Client: The target is a bacterial HTH arsR-type domain-containing protein.

Target sequence: MNKNLLTLADCAPASTAEPMARAKAEDISSLLKAVADPTRLQILAMIAKADLQESCVCDLTGPLGLSQPTISHHLKKLAEVDLVEKQRRGTWIWYSLNKARWSQIAQLFA

Starting minibinder: SPPVADIDVAALSSDELQALLERLWREGRIEDLTEIINRAADADDDDGGTTRRFFRAVLGFLGRIIDS

The predicted pose of the binder on its target:
């Protein structure tokens, strides 16, 4: 017998879906944990609706009723998973949506 | 609408979960919405199907937030 097809047939093939690669699953898990917070969801929505999809940290404090250090803490969490990008503009720090990251996320389920 | 404590997240399909998250967002029930995300993330399911269903639903919801 010049094939081992009977051996392969005896081991039913795994389901047609391959499990997600571990590194990819860990990346997605970290991202989901970062957004499982009411304040961070509100921040993302505010930045997404802002002109050019960017906002100064100073403009987020009033609507959210939170201090600037608290807002900066949340923005750091979002930046650690690449959902937003930090840019210093003079004396002010700006955050914008990371469009490449969001495009990558959208392609995961296309 | 029913309290989120009564919703069995594990029984929802990916599409149903995404629709629930979007509805809670539209209703301004953000704390309830993150409670649902946290319950889905904490569900202990080693077969992988719940994890993929959860990821798809939440990422789809996030895409709707960003696009709207």
């Amino acid at each position: 017998m010049n094939k081992n097809l009977l051996t392969l047939a005896d081991c039913a093939p795994a389901s047609t879906a391959e499990p997600m690669a571990r590194a990819k699953a860990e990346d997605i898990s970290s991202l989901l944990k970062a957004v499982a917070d009411p304040t961070r969801l509100q921040i993302l929505a505010m930045i997404a609706k802002a002109d050019l999809q960017e906002s100064c940290v100073c403009d987020l404090t009033g609507p959210l009723g939170l201090s600037q250090p608290t807002i900066s803490h949340h923005l750091k969490k979002l930046a650690e998973v690449d959902l937003v990008e930090k840019q210093r503009r003079g004396t002010w720090i700006w955050y914008s949506l990371n469009k490449a990251r969001w495009s990558q996320i959208a392609q995961l389920f296309a | 609408s029913p309290p989120v404590a009564d919703i069995d997240v594990a029984a929802l399909s990916s599409d149903e979960l995404q629709a629930l998250l979007e509805r809670l967002w539209r209703e301004g029930r953000i704390e309830d919405l993150t409670e649902i995300i946290n319950r889905a993330a904490d569900a202990d399911d080693d077969d992988g199907g719940t994890t993929r269903r959860f990821f798809r639903a939440v990422l789809g919801f996030l895409g709707r937030i960003i696009d709207s």

Consultant: All structures and binding outcomes here are computed, not measured.

Client: The first mutant is L33Y+I66F+S68W. Binder L33 rests on target L41, I66 meets target L97 and W102, and S68 has no lasting contact. Does this reduce affinity?

Consultant: Yes, predicted affinity falls sharply, and no reliable bound arrangement emerges. The aromatic rings may crowd the interface, but no single edit can be blamed.

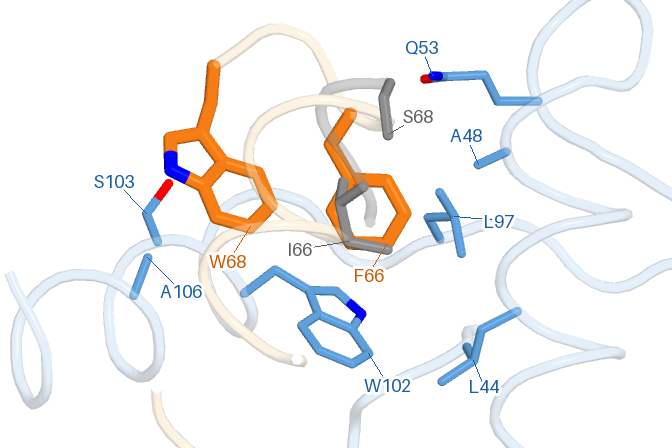
I66F+S68W near target L97 and W102, with old side chains gray, new ones orange and target residues blue. Dashes in these pictures mark polar contacts in a single prediction; the description keeps to bonds found in a majority of the models.

Client: G60, in binder helix 3, has no regular target partner. Is G60R tighter, looser or the same?

Consultant: Tighter, by prediction, so it becomes the parent for further edits. The arginine hydrogen-bonds to the backbone of target F109, plausibly anchoring the helix. Elsewhere, binder D42 gains a salt bridge to target K33, and binder A41 a backbone hydrogen bond to target S29.

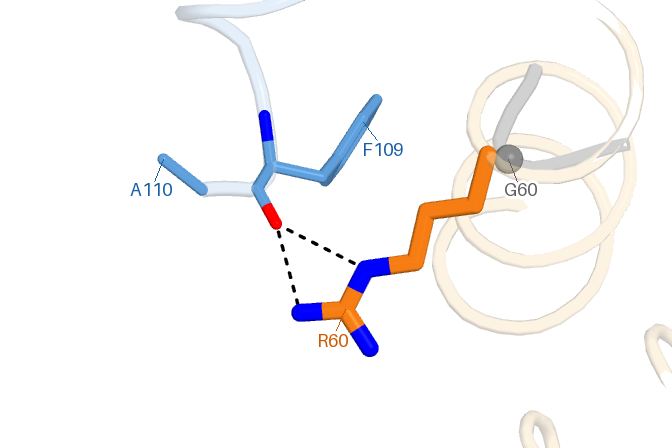
G60R beside target F109 and A110.

Client: In helix 3, L62 touches target V35 and W102, and I66 touches target A48, L97 and W102. What does L62F+I66E do to complex formation?

Consultant: It is predicted to be strongly disfavoured, with no dependable pose. Burying a charge in a greasy patch could be costly, as could the larger ring.

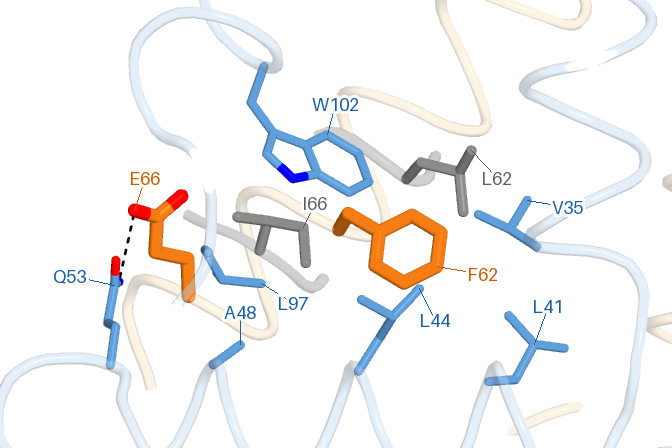
L62F+I66E among target V35, L97 and W102.

Client: N38, in helix 2, lies against target A36, and R52, in helix 3, hydrogen-bonds to the backbone of target E18. Does N38R+R52Y improve or worsen binding?

Consultant: It improves predicted binding, and both edits enter the parent. R38 hydrogen-bonds to the backbone of target A36, while Y52 settles against target F109. Either the polar link or the aromatic packing could be responsible.

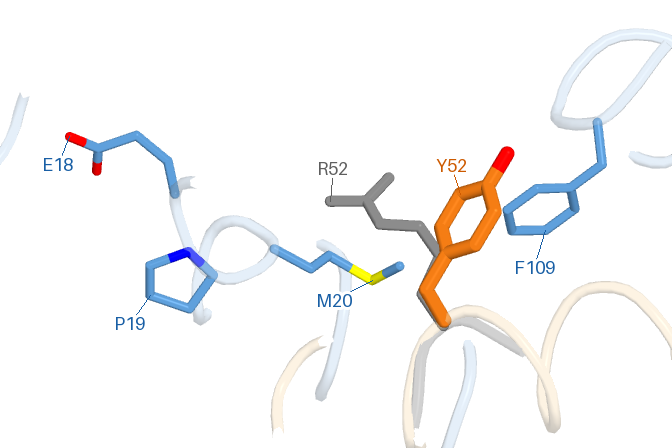
R52Y with target E18, M20 and F109.

Client: T34, in helix 2, sits against target A36, D37 and P38, and I66 against target L97 and W102. Should T34N+I66M go into affinity maturation?

Consultant: No; it badly undermines modelled binding and leaves the pose uncertain. Both edits remove beta-branched side chains, whose compact shapes may suit these sites.

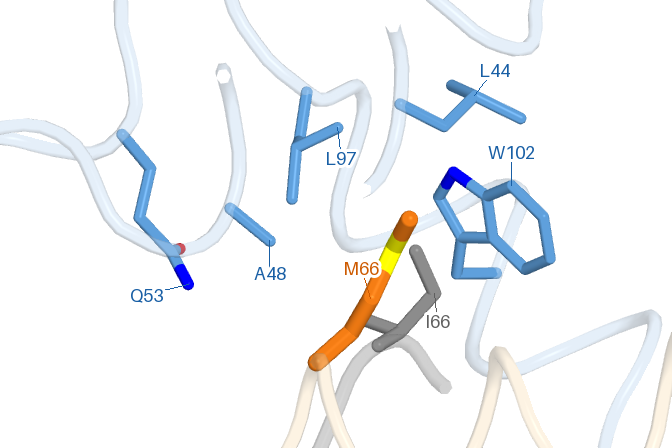
I66M near target L44, L97 and W102.

Client: Would T34A+Y52R+V58I help or hurt? Binder T34 meets target A36 through P38, Y52 meets target F109, and V58 meets target L32.

Consultant: Neither, really, as predicted, so the parent stays. A34 and I58 keep those partners, R52 moves to target M20, and binder A41 loses its bond to target S29. The threonine hydroxyl and tyrosine ring seem dispensable, unless opposing effects cancel.

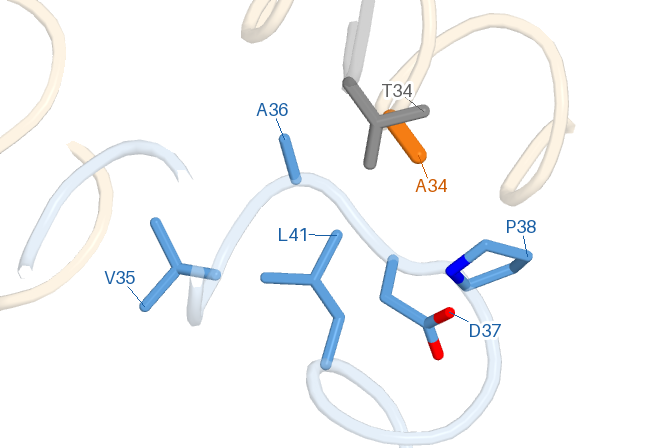
T34A against target A36, D37 and P38.

Client: D45 lies in a binder loop without a consistent target contact. Does D45E reduce affinity?

Consultant: No, computed affinity seems steady, and the parent is unchanged. Glutamate keeps the charge and likewise finds no partner.

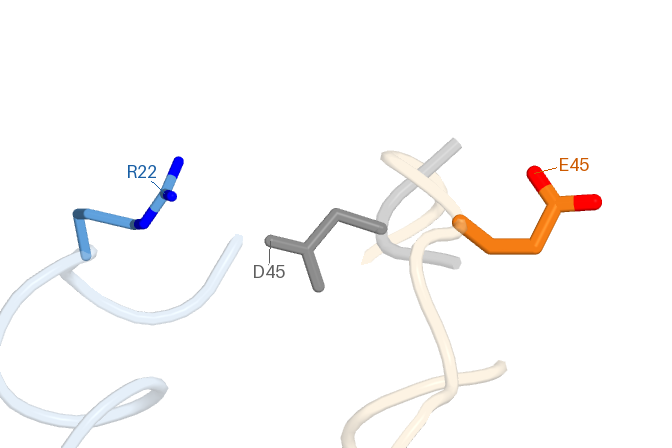
D45E with target R22.

Client: I30, in helix 2, touches target P38 and Q42. What is your verdict on I30V?

Consultant: About the same predicted binding, so it is not adopted. Valine keeps target P38 and trades Q42 for L41, suggesting that a smaller hydrophobic group suffices.

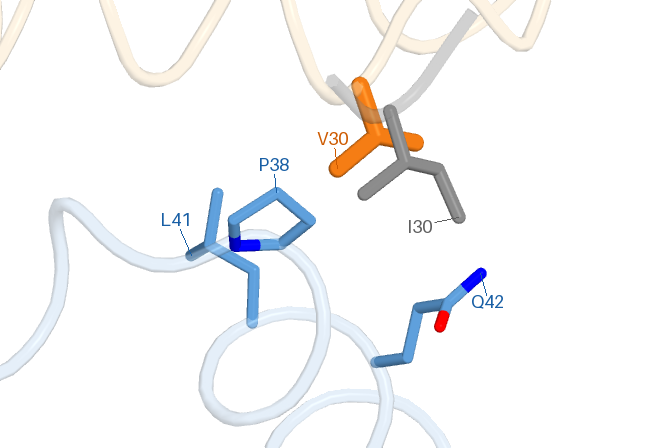
I30V near target P38, L41 and Q42.

Client: Binder D42 pairs with target K33. F55 spans target M20, A25, I28, S29, L32 and F109, and L59 meets target I28, I105 and F109. How does D42A+F55N+L59T affect complex formation?

Consultant: It is predicted to be disfavoured. The salt bridge disappears, N55 retains only target I28 and F109, and T59 loses target I28. Small polar side chains probably cover this hydrophobic face poorly, though the lost charge pair may also matter.

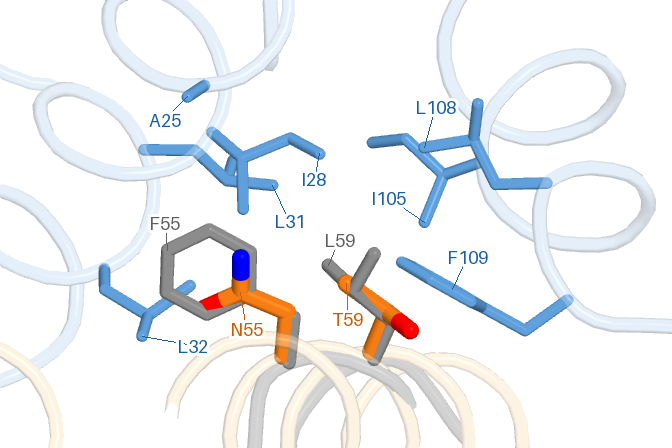
F55N+L59T facing target I28, L32, I105 and F109.

Client: W25, in helix 1, covers target L41 and A45. T34 adjoins target A36 through P38, and I66 target L97 and W102. Does W25F+T34I+I66W improve or worsen binding?

Consultant: It greatly worsens predicted binding, and the binder has no convincing placement. Extra bulk at 34 or 66 may clash, while the smaller ring at 25 may leave a gap.

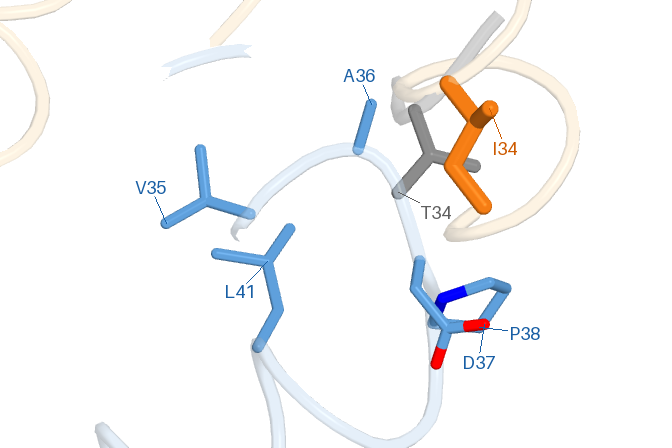
T34I laid onto the parent's pose, near target A36, D37 and P38.

Client: Binder F55 fills the patch around target I28, L32 and F109, and L62 contacts target V35 and W102. Does F55V+L62A belong in affinity maturation?

Consultant: No; binding is expected to suffer severely, and no clear pose remains. Shrinking both side chains probably hollows out the hydrophobic interface.

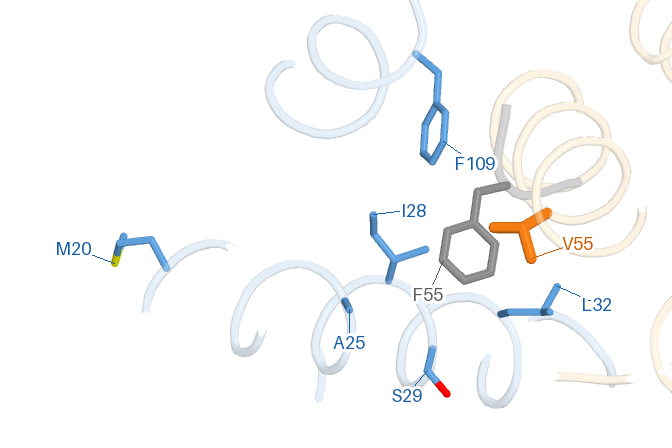
F55V among target M20, I28, L32 and F109.

Client: Binder R38 hydrogen-bonds to the backbone of target A36. Would R38W help or hurt?

Consultant: Neither, in the predictions, and the parent keeps arginine. Tryptophan lies against target K33 and A36, so packing may make up for the lost bond.

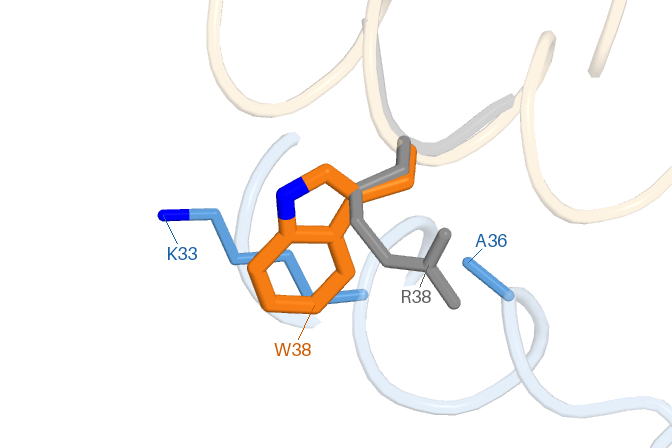
R38W beside target K33 and A36.

Client: Along helix 2, L33 touches target L41, T34 touches target A36 through P38, and D42 pairs with target K33. Does L33S+T34S+D42G reduce affinity?

Consultant: Yes, predicted affinity drops steeply. S34 keeps its partners, but S33 only grazes target L41, and the salt bridge is gone. Lost packing, lost charge pairing and a helix loosened by glycine could all contribute.

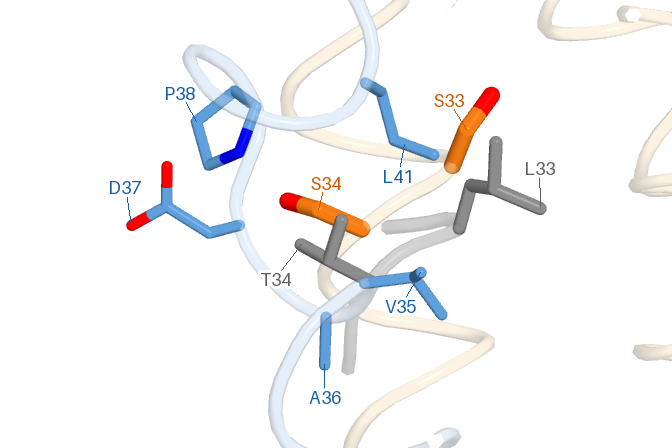
L33S+T34S near target A36, P38 and L41.

Client: Binder I30 meets target P38 and Q42, D45 has no stable partner, and L59 meets target I28, I105 and F109. Is I30V+D45E+L59I tighter, looser or the same?

Consultant: Tighter, as modelled, and this becomes the parent. I59 exchanges target I28 for W102, V30 keeps target P38, and E45 stays free. Binder I66 also gains a backbone hydrogen bond to target Q53. Since I30V and D45E each look neutral alone, L59I is the likely contributor, perhaps because its branching fits better beside target W102.

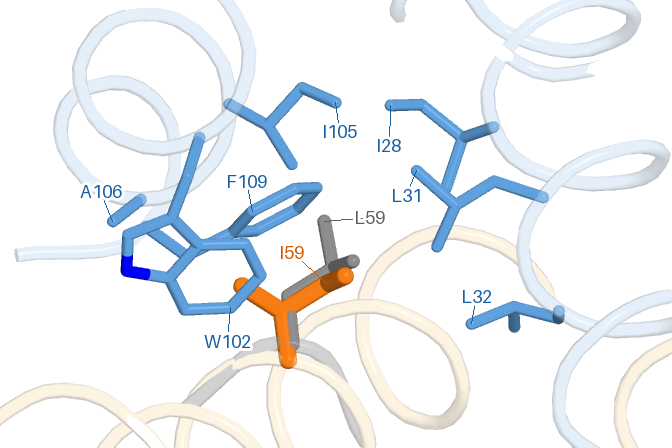
L59I among target I28, W102, I105 and F109.

Client: Binder T34 now touches target L41 as well as A36 through P38, and I65, in helix 3, touches target L41 and A45. What do you predict for T34M+I65W?

Consultant: Complex formation is predicted to be heavily disfavoured, without a trustworthy pose. Both edits add bulk around target L41, where room may be short.

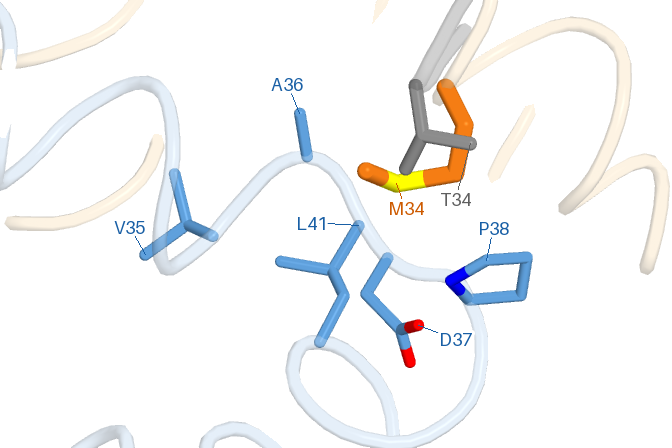
T34M against target A36, P38 and L41.

Client: Binder W25 covers target L41 and A45, T34 meets target A36 through P38 and L41, and F61 just brushes target L41. Does W25Y+T34Y+F61Q improve or worsen binding?

Consultant: It worsens computed binding greatly, leaving the pose unresolved. Tyrosine may be too large at 34, although making 25 and 61 more polar could also disturb packing.

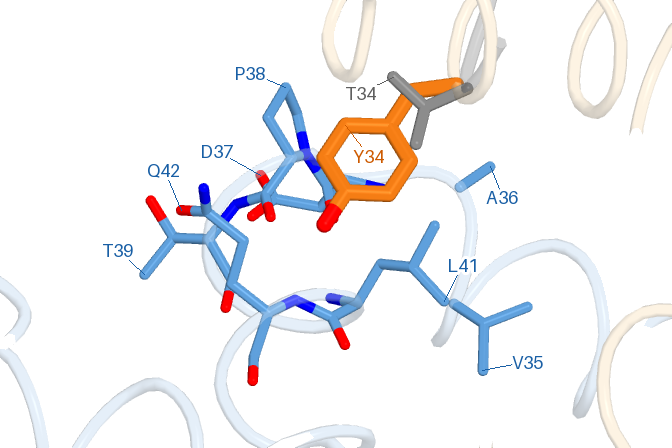
T34Y laid onto the parent's pose, near target D37, P38 and L41.

Client: Binder R60 now only skims target F109 and A110. Should R60I go into affinity maturation?

Consultant: No; it is predicted to weaken binding. Isoleucine makes no lasting contact, but so faint a lost contact hardly explains the decline. Arginine's charge or greater helix propensity may matter.

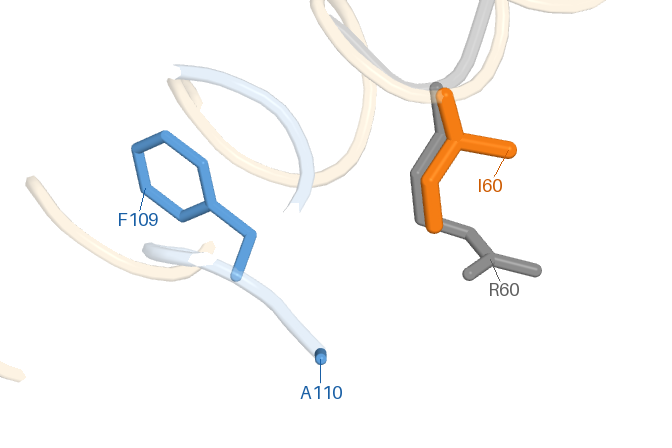
R60I beside target F109 and A110.

Client: Which design comes out best, and what does this target want?

Consultant: The best carries I30V+N38R+D45E+R52Y+L59I+G60R, with a confidently modelled interface and far better predicted binding than the start.

Final sequence: SPPVADIDVAALSSDELQALLERLWREGRVEDLTEIIRRAADADEDDGGTTYRFFRAVIRFLGRIIDS

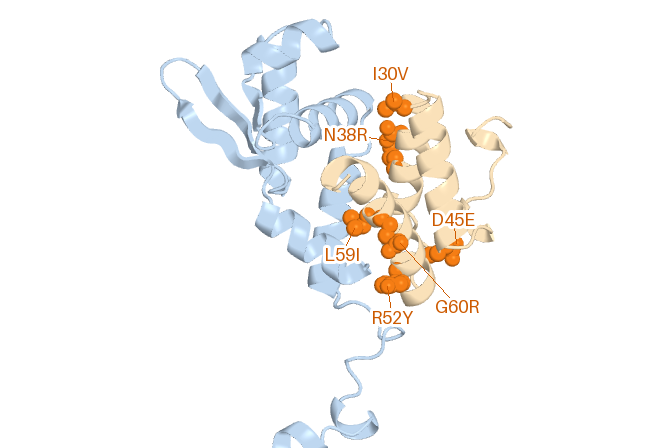
The final complex, with the target pale blue, the binder pale orange and side chains that differ from the start as orange spheres.

Consultant: The predictions favour a hydrophobic face on binder helix 3: an aromatic F55 over target I28, L32 and F109, with aliphatic I59, L62 and I66 around target W102. Binder W25, L33 and I65 cover target L41, and a small residue, threonine or perhaps alanine, suits position 34 beside target A36 through P38.

Around that core, they favour arginine at binder position 60 and probably an acid at 42 facing target K33. Binder positions 30, 38, 45, 52 and 58 tolerate the alternatives tried. The predictions argue against enlarging 34, replacing I66, or shrinking 33, 55 and 62, though each of those warnings rests on mutants with several edits.